# A nanobody against a Halobacteriovorax PqqD family protein

A leucine on one of the target's helices is the meeting point of this site: both CDR1 and CDR3 of the starting nanobody rest against it. The target is a PqqD family protein from Halobacteriovorax. All structures and outcomes here are computed predictions, untested by experiment.

Target sequence: MESQLDNLYPVKKGKLAKDKDENFMLLNSEGKAYSTNSAILLIWELCSGESSVTQLCNELRANSKNNSVDLTEKVSEIIEKLNKAKLVEFKRLEH

Starting nanobody: QVKLQESGGGLVQPGESLTLSCAVSVRIFELFTMGWYRQAPGKQREMVASIATDGLTAYLDSVKGRFTVSRDNTKNTVKLQMNSLKPEDTAIYYCNAENSTPDVTFDYWGQGTQVTVSS

In silico complex, binder last:
Amino acid sequence: MESQLDNLYPVKKGKLAKDKDENFMLLNSEGKAYSTNSAILLIWELCSGESSVTQLCNELRANSKNNSVDLTEKVSEIIEKLNKAKLVEFKRLEH
Amino acid sequence: QVKLQESGGGLVQPGESLTLSCAVSVRIFELFTMGWYRQAPGKQREMVASIATDGLTAYLDSVKGRFTVSRDNTKNTVKLQMNSLKPEDTAIYYCNAENSTPDVTFDYWGQGTQVTVSS
């Protein structure tokens, strides 16, 4: 699990949008809209393709007030849900 | 990466004013609750002022009426106007950005800027 996360580089896809009430939402390439929260948006924004899932988890853990034992699992679950929604794709390593 | 950079600190005399500024390097800046904290030597860090995503502000009792926090979501900045400064306001002032949900809280800190009010 950890070695796989070291090799997965998530790249945010889709668009950030606001509804008429100024709430953020994410639009994927198929035009589907997803409600979101501030933590999901932060994780999505940090998925630049330049950091592995492990590196993102380390950054978020270093900047969390609640050093949850399961922060890696929570972030990984969010990234996987974003991937299922076509809001994140994993960069194929060609090295 | 989320980075915070404070500026505007310095040495002033009692009764003078300073404006602290904090620049934040993230597109979703408006989703962060922004805060100013301070720490004097030998003391715990304490919240001085905060400004929520909806603009609601809160202040430490000892600075109410003297300090004003504001944010500019178009420039990704938060400012602290400090008027009527007193020697007890001497501290390192830190900018804080907090992203909270019921499940998790992430926060980011600047390196701090020194404010010294001569006695």

Numbering is sequential along each chain, with no antibody scheme, making that leucine Leu42. Each design edits the parent, meaning the best nanobody so far, and is compared with it.

## CDR3 on the helices and CDR1 on the strands

The first design combines Thr105→Val and Phe106→Thr. Thr105 shares a backbone hydrogen bond with target Lys65, while Phe106 lies against target Leu42, Leu60, Ser64 and Leu71. Against the parent, the pair is predicted to be far worse, and it is dropped. No reliable pose emerges. Losing the large ring is a plausible cause, but the two edits cannot be separated here.

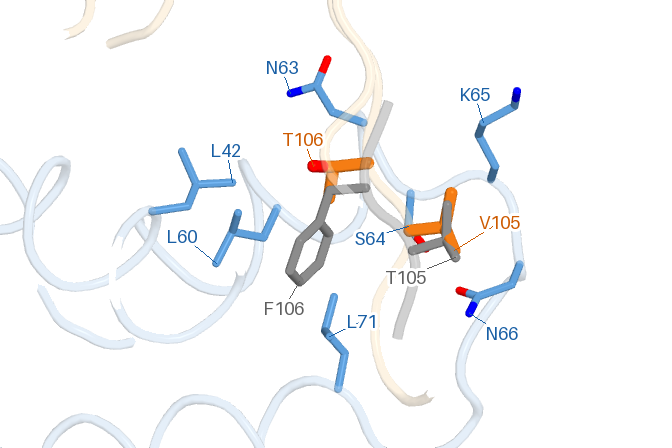
Thr105→Val and Phe106→Thr, with old side chains gray, new ones orange, and target residues including Leu42, Leu60 and Lys65 blue. Throughout, dashed lines are the polar contacts of just the one model drawn; some don't hold up in repeat predictions, and the text doesn't count them.

Phe106→Met replaces the ring among those leucines with a flexible chain. The predicted outcome is a loss of binding, so Phe106 stays. Methionine reaches the same residues, though binder Asn99 loses a hydrogen bond to target Ser38. A flat, rigid ring probably fills this space better.

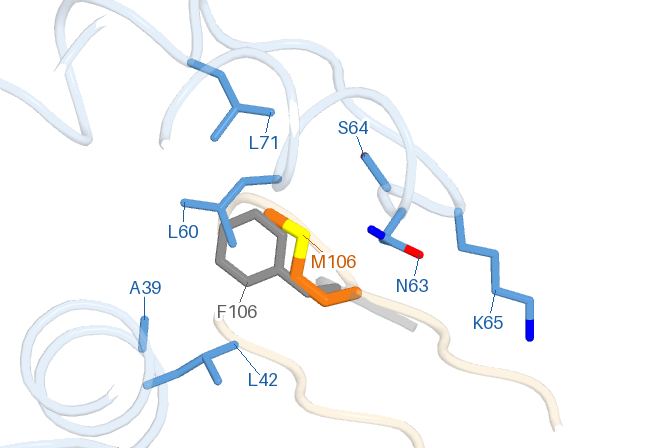
Phe106→Met with target Leu42, Leu60, Ser64 and Leu71.

Glu30→Ile changes a residue that forms a salt bridge with target Lys18 and leans on target Phe24. In this binder, the edit is predicted to be neutral, and it is not kept. Isoleucine retains the Phe24 contact without the bridge, suggesting that the charge pair adds little or that nonpolar packing compensates.

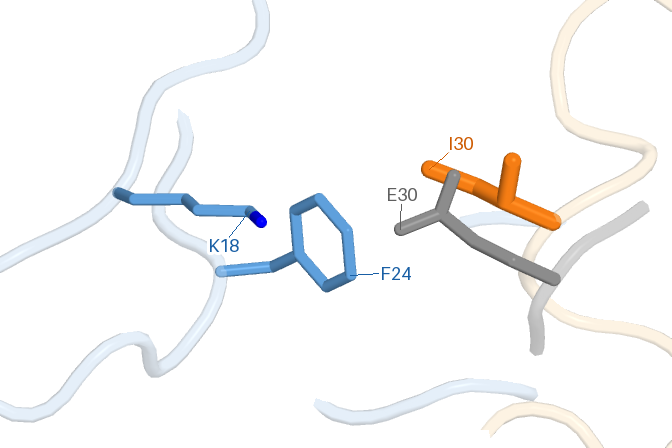
Glu30→Ile with target Lys18 and Phe24.

Phe106→His puts a smaller, polar ring where phenylalanine meets the target's leucines. Compared with the parent, the prediction is far worse, and the edit is discarded. The nanobody cannot be placed with confidence. Histidine's nitrogens likely find too few hydrogen-bond partners in this oily patch.

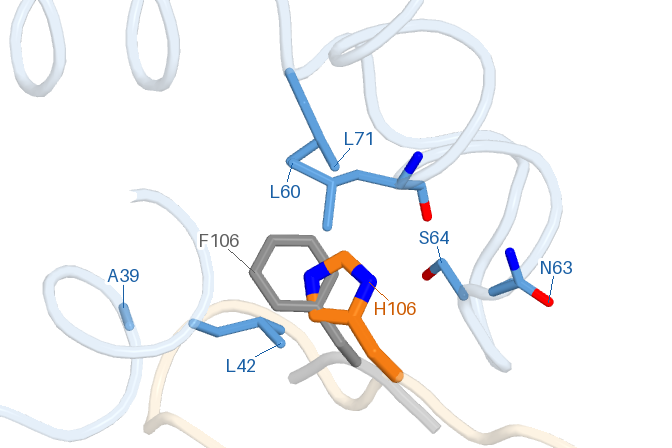
Phe106→His with target Leu42, Leu60 and Leu71.

Leu31→Met lengthens a side chain touching target Phe24, Ser38 and Leu41. The computed outcome is no real change in binding, and the parent stands. Methionine keeps those contacts, presumably because its volume and nonpolar character resemble leucine's.

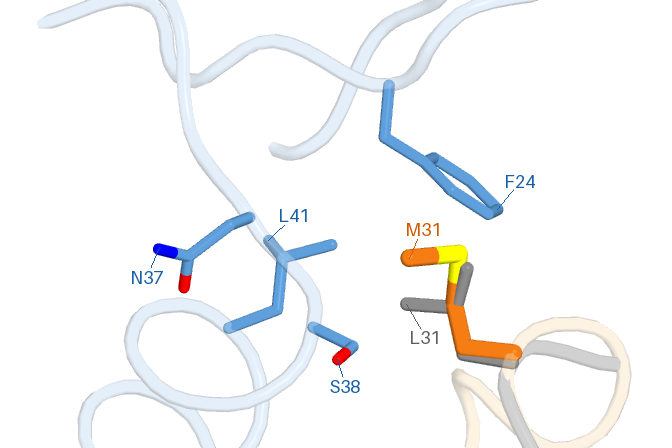
Leu31→Met with target Phe24, Ser38 and Leu41.

## Along the CDR3 loop

Asp103→Gly removes a side chain that only grazes target Lys74. The edit is expected to be neutral for binding and is left out. Glycine just brushes target Asn67, so this position seems to contribute little in this parent.

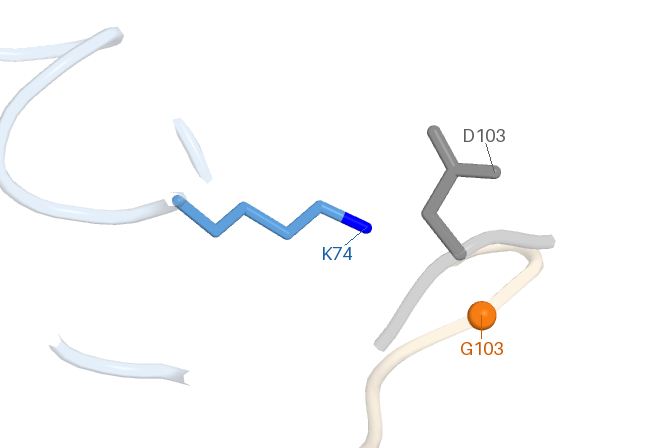
Asp103→Gly with target Lys74.

Tyr108→Leu replaces a ring resting on target Asn63. The design is predicted to be worse than the parent, so Tyr108 remains. Leucine still meets Asn63 and some new packing appears elsewhere, but binder Asn99 and Thr105 lose hydrogen bonds to the target's backbone. Tyrosine may help hold the loop in position for those bonds.

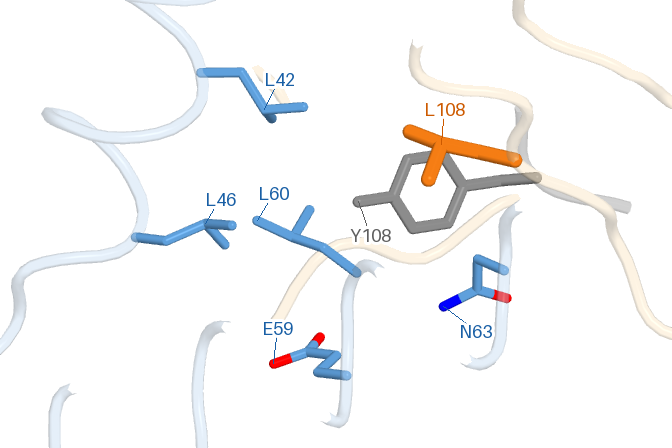
Tyr108→Leu with target Leu46, Glu59 and Asn63.

Val104→Phe enlarges a residue that scarcely reaches target Ala39 and Leu71. The modelled outcome is a gain in binding, and this design becomes the parent. The ring settles against target Ala39, Leu71, Lys74, Val75 and Ile78. Covering this largely nonpolar surface apparently outweighs a lost backbone hydrogen bond between binder Ser100 and target Ser38.

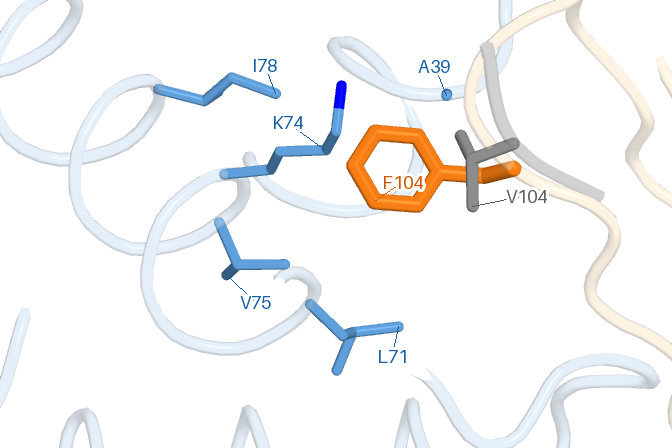
Val104→Phe with target Ala39, Leu71, Lys74, Val75 and Ile78.

Phe104→Trp enlarges the ring on that same surface. Applied here, the edit is predicted to be detrimental to binding, and Phe104 is retained. Tryptophan picks up target Ile43 but gives up Val75, and hydrogen bonds rearrange elsewhere. With valine and tryptophan both behind phenylalanine, the space seems to suit an intermediate size.

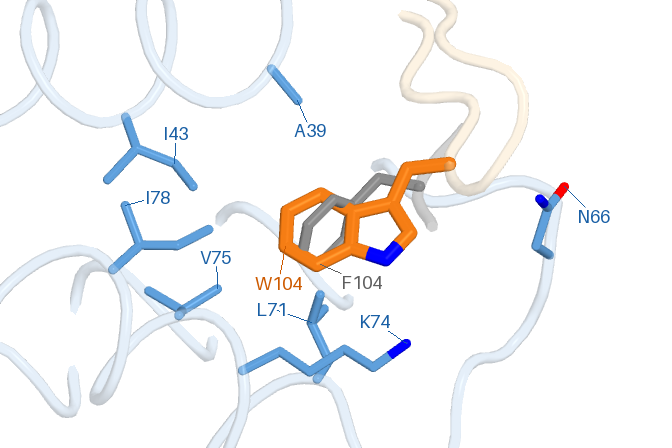
Phe104→Trp with target Ala39, Ile43, Leu71 and Val75.

Asn99→Leu replaces an amide that hydrogen-bonds to target Ser38 and touches target Leu42. Against the parent, the prediction is better, and the edit is carried forward. Leucine lies against target Ser38, Ala39 and Leu42 without those bonds. An amide must shed water to bind, so a nonpolar group of similar size may be cheaper to bury.

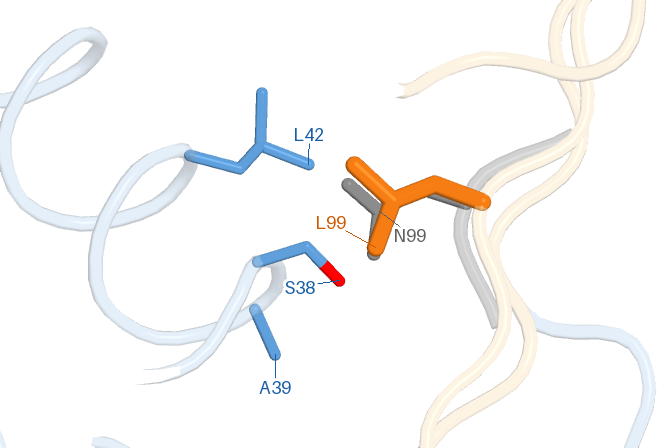
Asn99→Leu with target Ser38, Ala39 and Leu42.

## CDR1 and the target's charged residues

Glu30→Met removes the acid paired with target Lys18, beside target Phe24. The predicted outcome is a large loss of binding, and Glu30 stays. Methionine keeps Phe24 but loses the bridge. Binder Leu99 and Phe104 also leave target Ala39, and binder Ile28 leaves target Leu16. Isoleucine gave up the bridge harmlessly in an earlier parent, so these wider shifts or the changed background may matter more than charge alone.

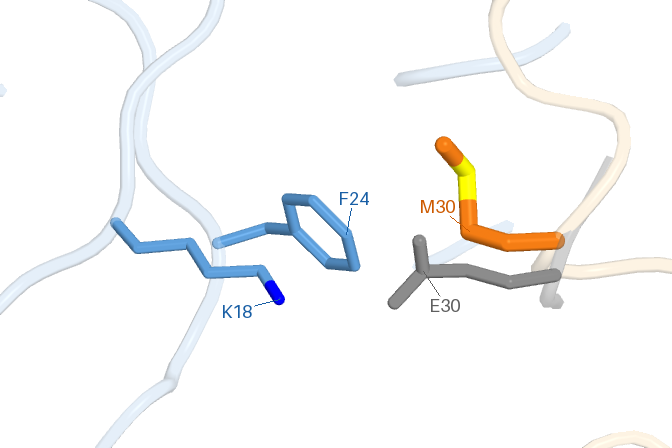
Glu30→Met with target Lys18 and Phe24.

Arg27→Asp comes together with Ser100→Arg. Arg27 forms a salt bridge with target Glu45 and touches target Leu16, but sits near the target's positive Lys12; Ser100 only skims target Ser38. The pair is predicted to be beneficial for binding and gives the next parent. Asp27 pairs with Lys12, contacts target Trp44 and makes a backbone hydrogen bond to Glu45, despite their like charges. Backbone hydrogen bonds also join binder Arg100 to Ser38 and binder Thr105 to target Asn66. Turning repulsion into attraction at Lys12 may help, but neither edit is tested alone.

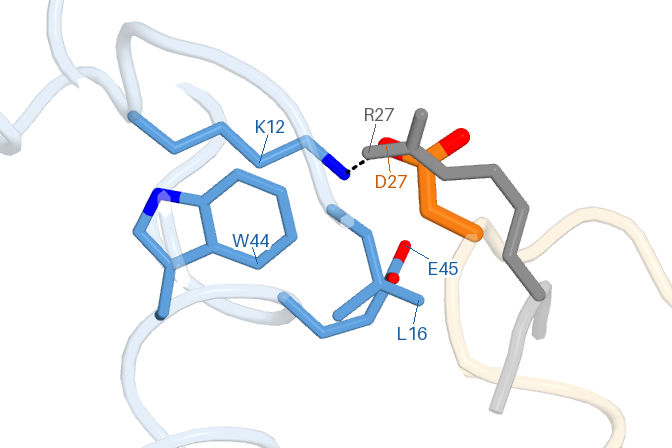
Arg27→Asp with target Lys12, Leu16, Trp44 and Glu45.

Leu31→Phe puts a ring where leucine now touches target Phe24 and Leu41. Relative to the parent, the design is computed to be far worse and is set aside. Phenylalanine has the same partners, so the contacts do not explain the drop. Since flexible methionine is tolerated earlier, rigid bulk is one possible cause.

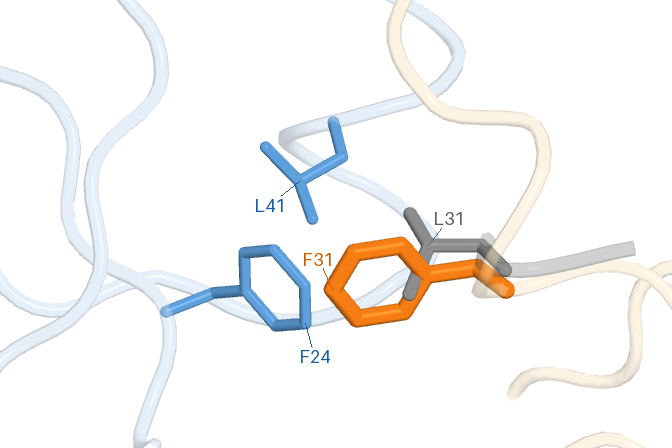
Leu31→Phe with target Phe24 and Leu41.

The next design joins Val26→Arg with Asp103→Tyr. Val26 rests on target Glu45, and Asp103 now forms a salt bridge with target Lys74. The expected outcome is a loss of binding, and neither edit is kept. Arg26 adds a salt bridge and a hydrogen bond to Glu45, while Tyr103 trades the Lys74 bridge for packing against target Ala39, Lys74 and Ile78. The lost bridge or the cost of desolvating arginine might outweigh the new contacts, but the cause is unresolved.

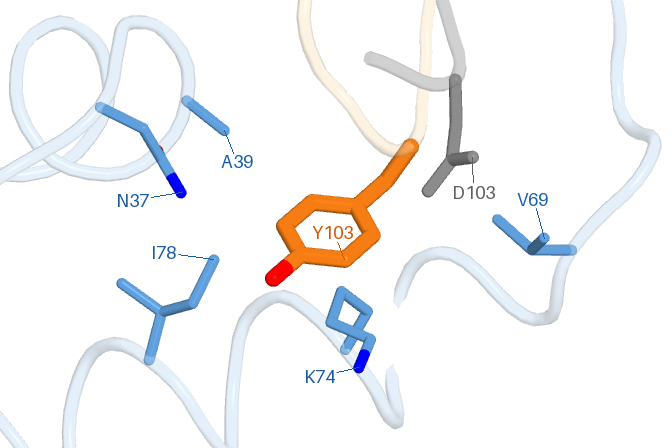
Asp103→Tyr with target Ala39, Lys74 and Ile78.

## The two flanks of CDR3

Phe106→Trp is paired with Asp107→Asn. Phe106 contacts target Leu42, Leu60 and Ser64; Asp107 shares a backbone hydrogen bond with target Asn63 and touches target Lys65. Together the edits are predicted to be neutral, and the parent is unchanged. The nanobody shifts: Trp106 meets target Leu42, Leu46, Glu59, Leu60 and Asn63, while Asn107 has no lasting partner. New packing may offset lost polar contacts.

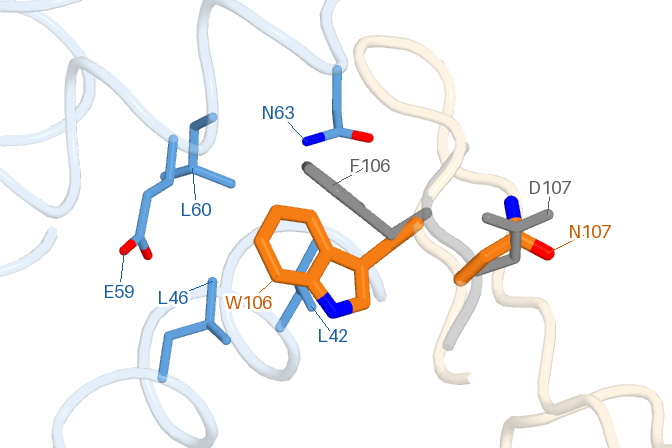
Phe106→Trp and Asp107→Asn, with the old binder laid onto the new pose, beside target Leu42, Leu46, Leu60 and Asn63.

Glu98→Arg reverses a charge that pairs with target Lys65. The predicted binding is equivalent to the parent's, and the edit is not adopted. Arginine places a like charge near Lys65, and binder Thr105 loses its bond to target Asn66. Water may screen these charges enough that neither arrangement matters much.

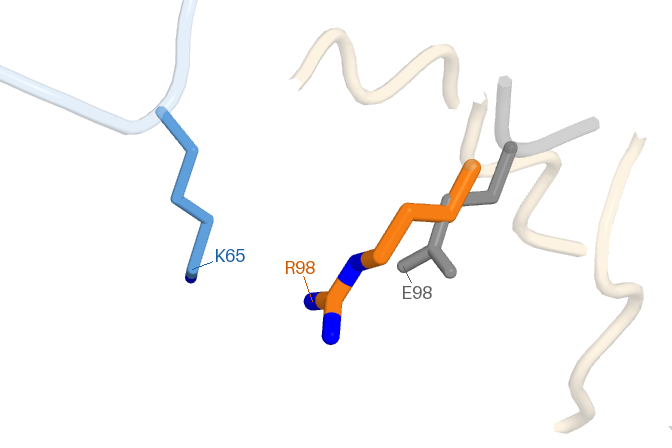
Glu98→Arg with target Lys65.

Thr101→Tyr enlarges a residue sitting against target Ser38 and Ala39. The computed outcome is a large loss of binding, so Thr101 remains. Tyrosine keeps Ala39 and hydrogen-bonds to target Asn37, but binder Leu99 comes off target Leu42. The ring may prop the loop away from the middle of the site.

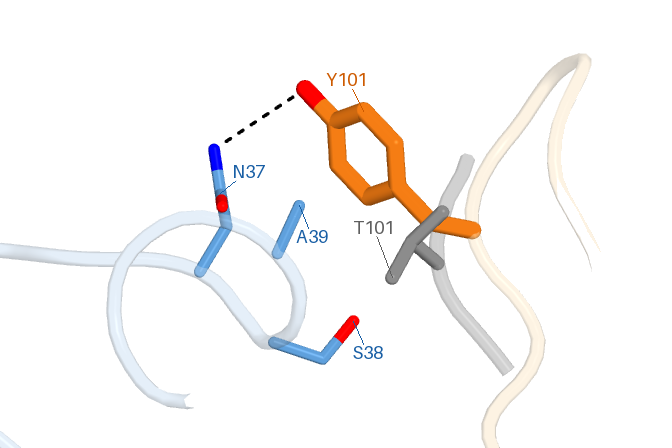
Thr101→Tyr with target Asn37, Ser38 and Ala39.

## The whole interface

The best design carries Arg27→Asp, Asn99→Leu, Ser100→Arg and Val104→Phe. It is predicted to bind far better than the starting nanobody, with a confidently modelled interface.

Final sequence: QVKLQESGGGLVQPGESLTLSCAVSVDIFELFTMGWYRQAPGKQREMVASIATDGLTAYLDSVKGRFTVSRDNTKNTVKLQMNSLKPEDTAIYYCNAELRTPDFTFDYWGQGTQVTVSS

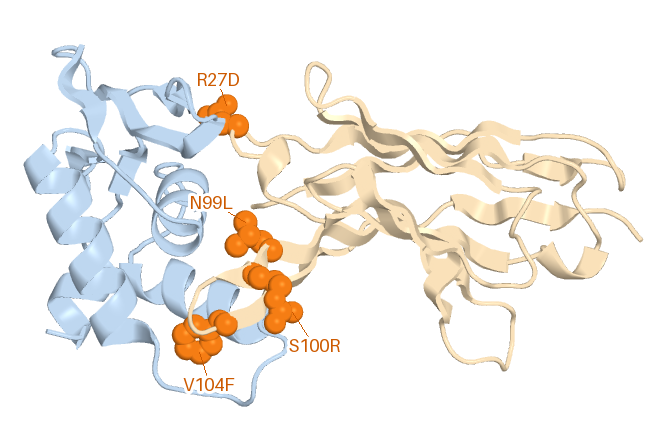
The final complex, with the target pale blue, the binder pale orange and side chains that differ from the start as orange spheres.

The predictions favor a CDR3 that covers the target's helices with well-sized nonpolar side chains: leucine at binder position 99 and phenylalanine at 106 around target Leu42, and phenylalanine at 104 by target Leu71. Binder Thr105 and Asp107 add backbone hydrogen bonds, with tyrosine preferred to leucine beside them at 108.

In CDR1, they favor leucine or methionine at 31 and keeping Glu30, although isoleucine there is neutral in the starting design. Asp27 facing target Lys12 is supported only together with binder Arg100. The charge at binder position 98 appears to matter little.

On the binder, the predictions argue against histidine or methionine at 106, methionine at 30, and the extra bulk of phenylalanine at 31, tyrosine at 101 or tryptophan at 104. They also disfavor Val105 with Thr106, and Arg26 with Tyr103, even though the latter pair adds contacts.